# Reading a minibinder's interface with the USP8 MIT domain

The target is the MIT domain of human ubiquitin carboxyl-terminal hydrolase 8 (USP8).

Target sequence: TKSYVHSALKIFKTAEECRLDRDEERAYVLYMKYVTVYNLIKKRPDFKQQQDYFHSILGPGNIKKAVEEAERLSESLKLRYEEA

Starting binder: SPEDQRGLRRFIRRILPIFLEIVRRSAPSRKRETGRELGELFASLVASALEDLGASPREVRRRADRVLRAFERAARSN

The two are predicted to dock like this:
């Protein structure tokens, strides 16, 4: 459980680094991975305790940002791939 | 429900082509690993959605395996 949170922290930070480097594909994958880890935590029997711990480490806004960035990157990638 | 299943199908149609194209555009030295990583991620998303819809564990595994095979094929194609 705590290993999920540390992995998620690394995933989110790496996603932001990739976004700033304009590596859209890798940033997109990592933001989607973060969302996947968050959803796995929601399914655990101790969900509320894990969510509070998760947010205490990463901040409550990071899941919202990950979703917003994944949606933006999805549109950007779709347009780039359609131009090819 | 029929509406929930249509939502899942729309999600898959929207996201799957992007994931597959990322694999196809990957450098040849990284295609197999990228295909495995993205296949596992997408299979996890599909499995989670099917579980929420009440699908049996057998159906969840069957669908996840199909996803993994599609990504393996994408990693092998040029």
């Amino acid at each position: 459980t705590k290993s999920y949170v540390h992995s998620a922290l690394k995933i989110f930070k790496t996603a932001e680094e990739c976004r700033l480097d304009r590596d859209e594909e890798r940033a997109y994958v990592l933001y989607m991975k973060y969302v996947t880890v968050y959803n796995l935590i929601k399914k655990r029997p101790d969900f509320k305790q894990q969510q509070d711990y998760f947010h205490s480490i990463l901040g409550p806004g990071n899941i919202k940002k990950a979703v917003e960035e994944a949606e933006r990157l999805s549109e950007s990638l779709k347009l780039r791939y359609e131009e090819a | 429900s029929p509406e929930d299943q249509r939502g899942l199908r729309r999600f898959i149609r929207r996201i799957l082509p992007i994931f597959l194209e990322i694999v196809r555009r990957s450098a040849p030295s990284r295609k197999r690993e990228t295909g495995r990583e993205l296949g596992e991620l997408f299979a996890s998303l599909v499995a989670s959605a099917l579980e929420d819809l009440g699908a049996s564990p057998r159906e969840v595994r069957r669908r996840a395996d199909r996803v993994l095979r599609a990504f393996e094929r994408a990693a092998r194609s040029n």

All structures and binding outcomes here are computed estimates, and none has been measured.

## The first helix

Q: In the starting binder, Ile18 rests against target Tyr28, Ser74 and Leu77, Phe19 against target Tyr28 and Met32, and Arg25 against target Tyr81. If Ile18Arg/Phe19Ala/Arg25His is the only difference, does binding stay the same?

A: No, it is predicted to increase, and this mutant becomes the current lead. Arg18 hydrogen-bonds to target Ser74, while Ala19 and His25 still meet target Tyr28 and Tyr81, respectively. The binder shifts, and its Asp4 gains a salt bridge to target Lys42. The new seating may explain the gain, but no single substitution can take credit.

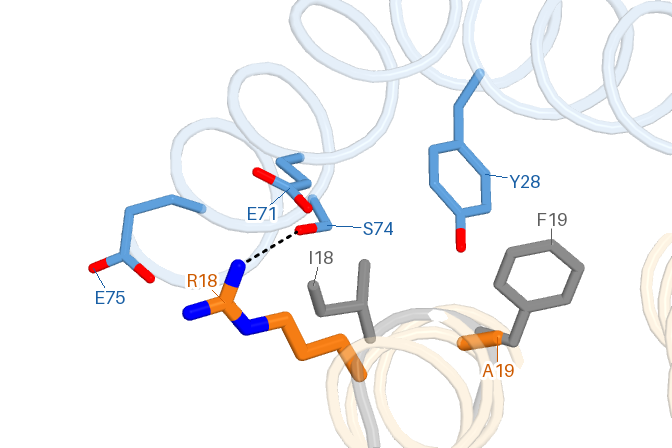
Ile18Arg/Phe19Ala near target Tyr28 and Ser74, with the old binder overlaid on the new pose, old side chains gray, new ones orange and target residues blue. Throughout, dashed lines are the polar contacts of just the one model drawn; the description keeps to bonds found in a majority of the models.

Q: Binder Phe11 lies against target Met32, Val67 and Glu71. How does Phe11Ile affect recognition of the target?

A: Predicted recognition suffers greatly, so Phe11 stays. Of those target partners, Ile11 keeps only Val67, probably because its short, branched side chain cannot span the surface the ring covers.

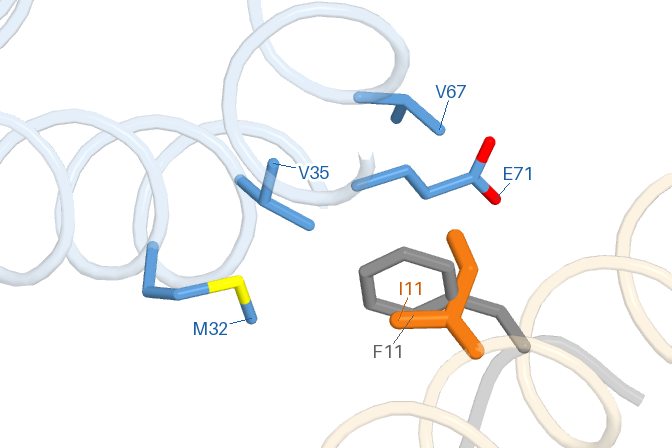
Phe11Ile beside target Met32, Val35, Val67 and Glu71.

## The second helix and adjoining loop

Q: Binder Thr34 grazes target Val29, and Leu41 contacts target Met32, Lys33 and Thr36. Does Thr34His/Leu41His make a weaker binder?

A: No, modelled binding is about unchanged, and the current lead is kept. His41 retains leucine's partners and His34 meets target Glu25 and Val29, but binder Leu45 loses target Thr36. Gains and losses may cancel.

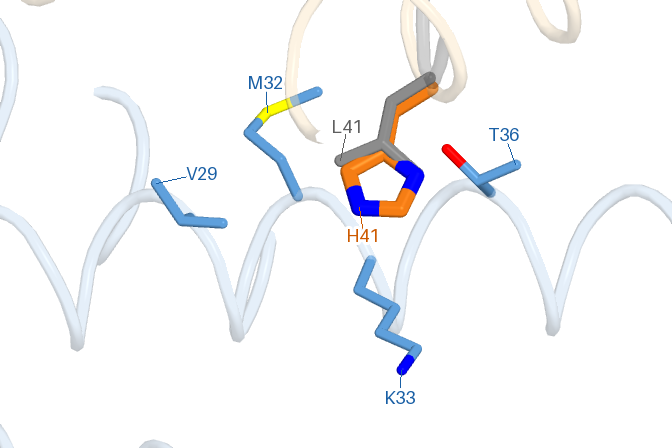
Leu41His among target Val29, Met32, Lys33 and Thr36.

Q: Binder Leu41 therefore still sits against target Met32, Lys33 and Thr36. Is the target bound less tightly after Leu41Ser?

A: No, far more tightly in the prediction, making this mutant the current lead. Ser41 only brushes those residues, while binder Arg30 gains a salt bridge to target Asp23 and binder Leu45 reaches target Asn39. A small side chain may let the helix settle in a way that leucine and histidine do not.

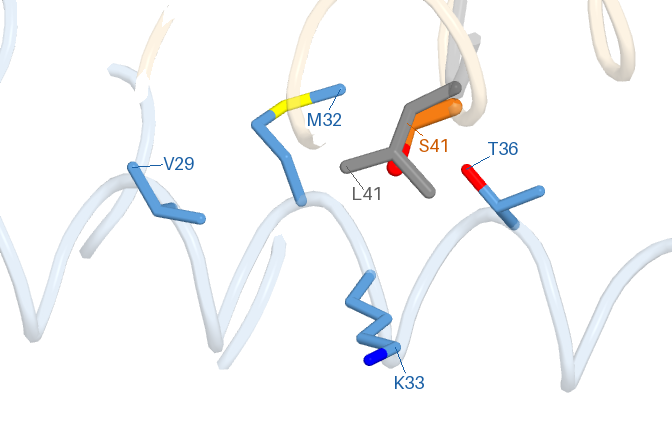
Leu41Ser facing target Val29, Met32, Lys33 and Thr36.

Q: Ser26, in the binder's loop, lightly touches target Glu25 and Tyr81, and binder Ser48 hydrogen-bonds to target Asn39 and Lys43. Is the Ser26Lys/Ser48Thr mutant worse at binding than the current lead?

A: Yes, it is predicted to be far worse and is dropped. Lys26 forms a salt bridge with target Glu25, but binder Arg30 loses its bridges to target Asp23 and Glu25. Thr48 keeps only a hydrogen bond to target Lys43. Competition between the positive side chains, threonine's extra methyl group, or both could be responsible.

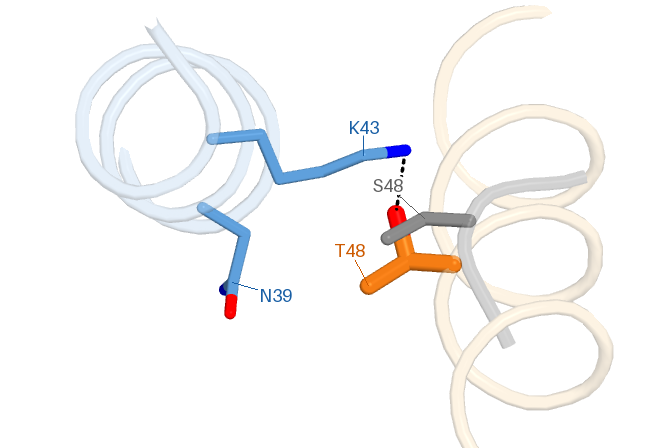
Ser48Thr beside target Asn39 and Lys43.

Q: Binder Glu37 forms salt bridges with target Arg26 and Lys33 and touches target Val29. With Glu37Asp as the only change, does binding remain the same?

A: No, it is expected to decrease, so glutamate stays. Asp37 keeps target Arg26 and Val29 but loses Lys33. With the same charge and one less methylene, aspartate seems too short to serve both positive partners.

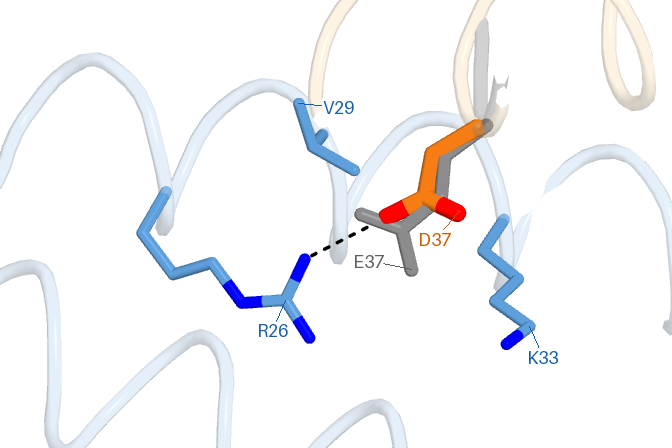
Glu37Asp with target Arg26, Val29 and Lys33.

## Across the two-helix face

Q: Binder Ile22 nestles against target Tyr28, Ser74 and Leu77. What does Ile22Phe do to recognition?

A: Recognition suffers in the model, and Ile22 is retained. Phe22 touches target Glu25, Tyr28, Val29, Leu77 and Tyr81 but leaves Ser74, and binder Leu38 loses target Tyr28. The ring may crowd its neighbours, so touching more need not mean fitting better.

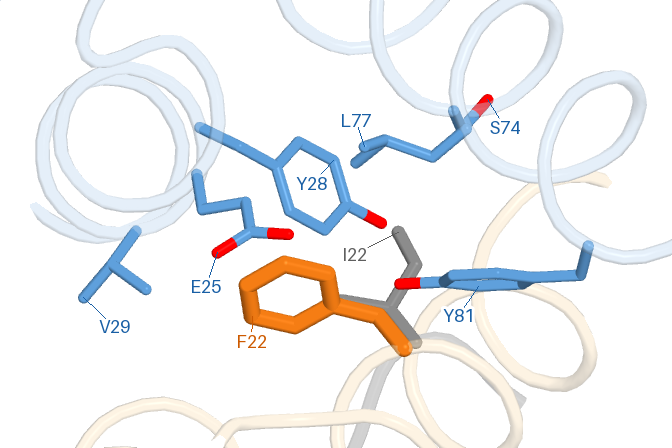
Ile22Phe amid target Glu25, Tyr28, Ser74, Leu77 and Tyr81.

Q: Binder Asp4 pairs with target Lys42, and Leu45 leans on target Thr36 and Asn39. Does Asp4Tyr/Leu45Thr weaken the binder?

A: Yes, predicted binding is much weaker, and the mutant is set aside. It cannot be placed reliably on the target, so its contacts are unknown. Losing either the charge pair or leucine's nonpolar reach could matter.

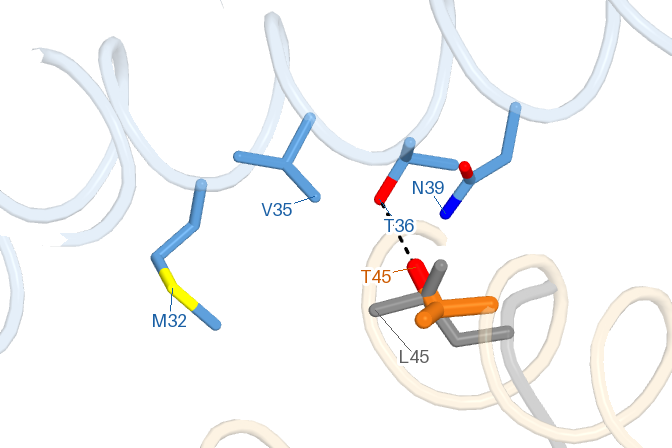
Leu45Thr near target Met32, Val35, Thr36 and Asn39.

Q: Binder Ala19 touches target Tyr28, Ile22 meets target Tyr28, Ser74 and Leu77, and Ser48 hydrogen-bonds to target Asn39 and Lys43. Is the target held less tightly after Ala19Val/Ile22Gln/Ser48Asp?

A: Yes, far less tightly by computation, so the current lead stands. No trustworthy arrangement emerges to explain why. Polar glutamine in a largely nonpolar site is one possibility, though the substitutions cannot be separated.

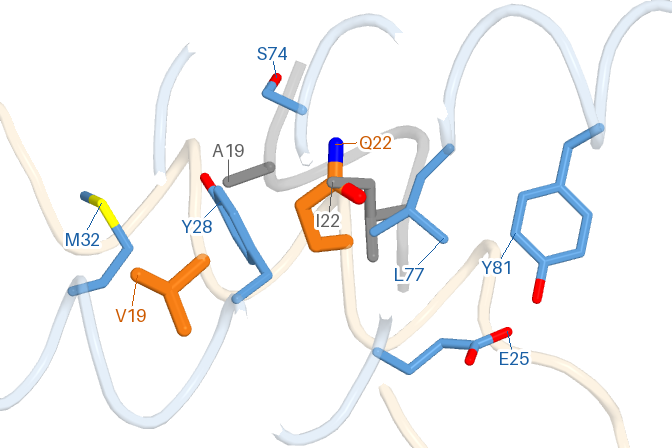
Ala19Val/Ile22Gln near target Tyr28, Met32, Ser74 and Leu77.

Q: Binder Gln5 has no steady target partner, Phe11 contacts target Met32 and Val67, and Glu33 forms a salt bridge with target Arg26. Does Gln5Arg/Phe11Leu/Glu33Arg bind worse than the current lead?

A: Yes, it is predicted to bind far worse and is not kept. Its position on the target is uncertain. Losing the ring may hurt, as with Phe11Ile, and binder Arg33 may repel target Arg26.

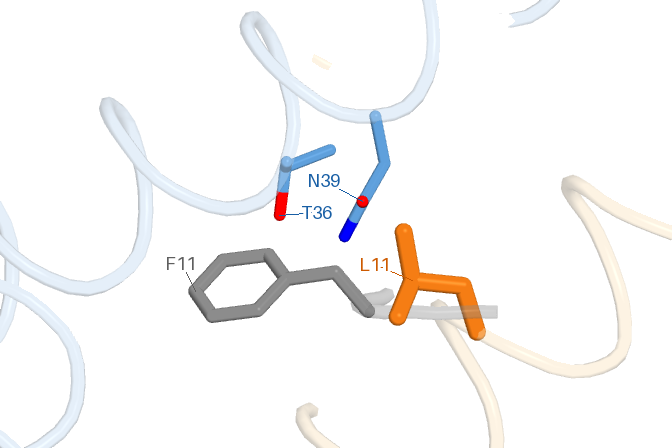
Phe11Leu with target Thr36 and Asn39, the old binder overlaid on the new pose.

Q: Binder Phe42 rests on target Met32. If Phe42Leu is the sole substitution, does binding hold steady?

A: Yes, computed binding is about the same, and the current lead is unchanged. Leu42 scarcely reaches target Met32, but binder Ile15 now meets target Tyr28 and Met32, which may compensate.

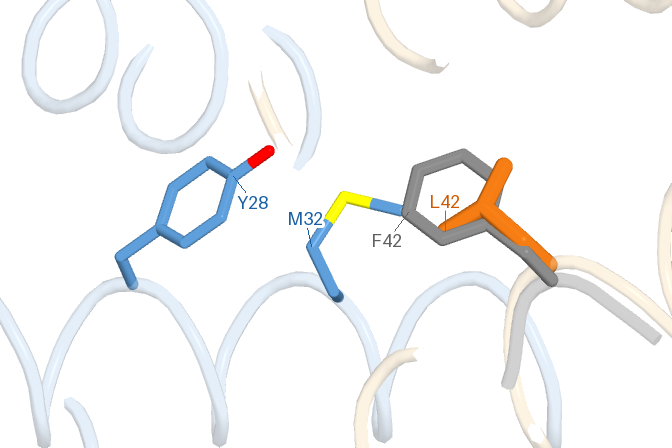
Phe42Leu beside target Tyr28 and Met32.

## Around target Tyr81 and Asn39

Q: Binder Ile22 contacts target Tyr28, Ser74 and Leu77, and His25 lies on target Tyr81. How does recognition respond to Ile22Arg/His25Leu?

A: Predicted recognition suffers, and neither substitution is kept. Both new side chains touch target Lys78 and Tyr81. Arg22 also keeps target Tyr28 and Leu77, hydrogen-bonding to the latter's backbone, but loses Ser74. Like phenylalanine, it may fit less neatly than compact isoleucine, although Leu25 could also contribute.

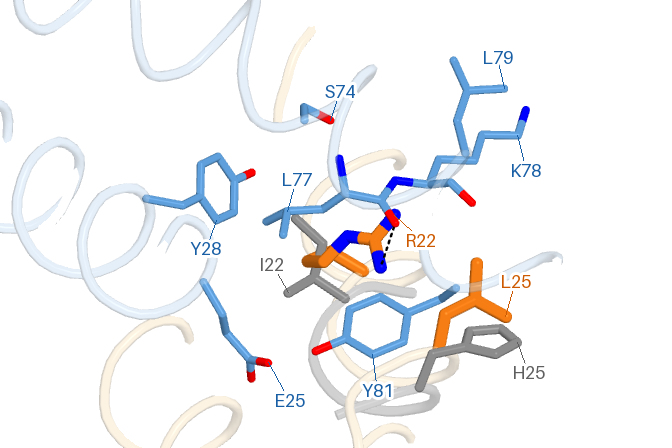
Ile22Arg/His25Leu near target Tyr28, Leu77, Lys78 and Tyr81.

Q: Binder Arg18 touches target Ser74 and forms a salt bridge with target Glu75, while Glu21 just skims target Tyr81. Does Arg18Asp/Glu21Phe give a weaker binder?

A: No, a stronger one is predicted, and it becomes the current lead. Asp18 forms a salt bridge with target Lys78, despite the like charge of target Glu75 nearby. Phe21 spreads over target Lys78, Tyr81 and Glu82. The new charge pair, the ring's broad surface, or both may outweigh that repulsion.

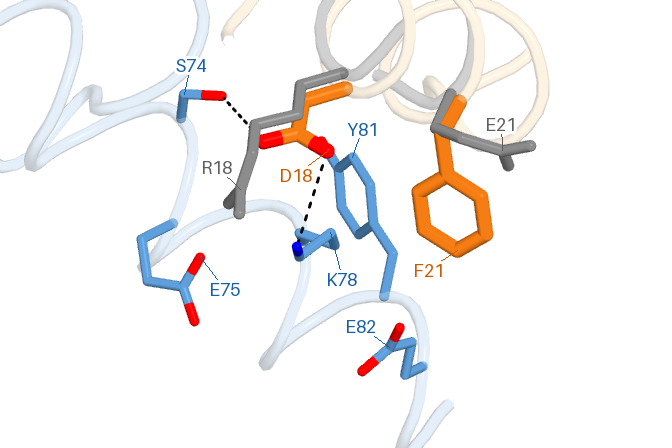
Arg18Asp/Glu21Phe with target Glu75, Lys78, Tyr81 and Glu82.

Q: Binder His25 contacts target Tyr81, Leu45 meets target Thr36 and Asn39, and Ser48 hydrogen-bonds to target Asn39 and Lys43. Is the target bound less tightly after His25Met/Leu45Asn/Ser48Thr?

A: Yes, much less tightly in the model, so the current lead remains. The binder sits differently, with Met25 on target Leu40, Asn45 hydrogen-bonded to target Thr36 and Asn39, and Thr48 against target Asn39. The substitutions together seem to disfavor the earlier seating. Both mutants containing Ser48Thr fare poorly, but neither isolates it.

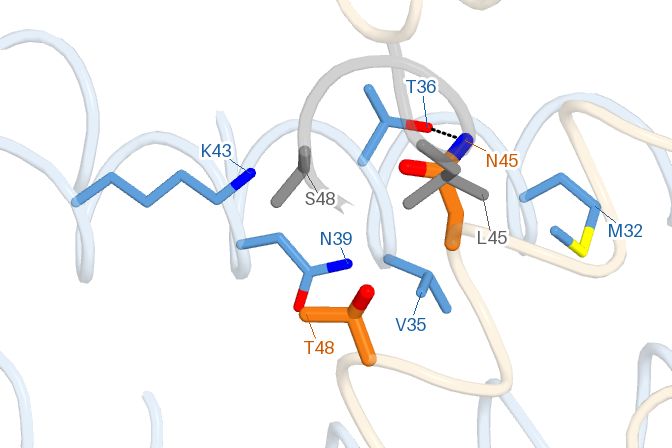
Leu45Asn/Ser48Thr near target Thr36, Asn39 and Lys43.

## The whole interface

The best design carries Ile18Asp/Phe19Ala/Glu21Phe/Arg25His/Leu41Ser relative to the start. It is predicted to bind far better, with a confidently modelled interface.

Its sequence: SPEDQRGLRRFIRRILPDALFIVRHSAPSRKRETGRELGESFASLVASALEDLGASPREVRRRADRVLRAFERAARSN

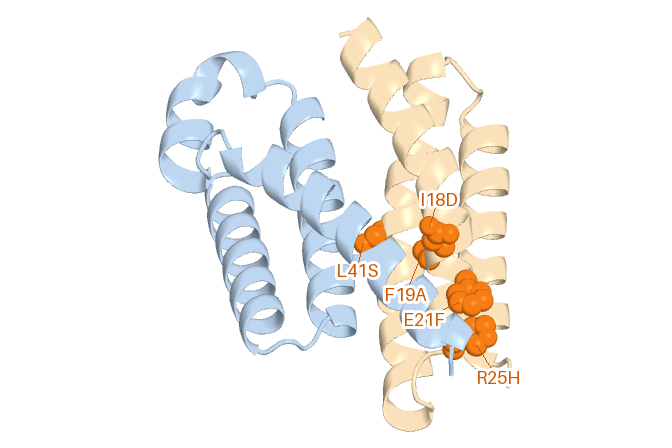
The whole final complex, with the target pale blue, the binder pale orange and side chains that differ from the start as orange spheres.

The predictions favor a nonpolar centre: an aromatic ring at binder position 11 over target Met32, Val67 and Glu71, and compact isoleucine at 22 against target Tyr28, Ser74 and Leu77. Binder Ile15, Leu38 and Leu45 extend this surface, and position 42 accepts phenylalanine or leucine. Position 41 does best with small serine. Binder Asp18 and Phe21 are favored as a pair near target Lys78.

Around that centre, the predictions favor matched polar groups, most clearly a glutamate at binder position 37 long enough to reach target Arg26 and Lys33. The best model also pairs binder Asp4 with target Lys42, binder Arg30 with target Asp23, and binder Ser48, Glu51 and Asp52 with target Lys43.

In the binder, the predictions argue against removing the ring at 11, enlarging 22, shortening 37 or restoring bulk at 41. Changes at 45 and 48 also call for caution, though that evidence comes only from combined substitutions.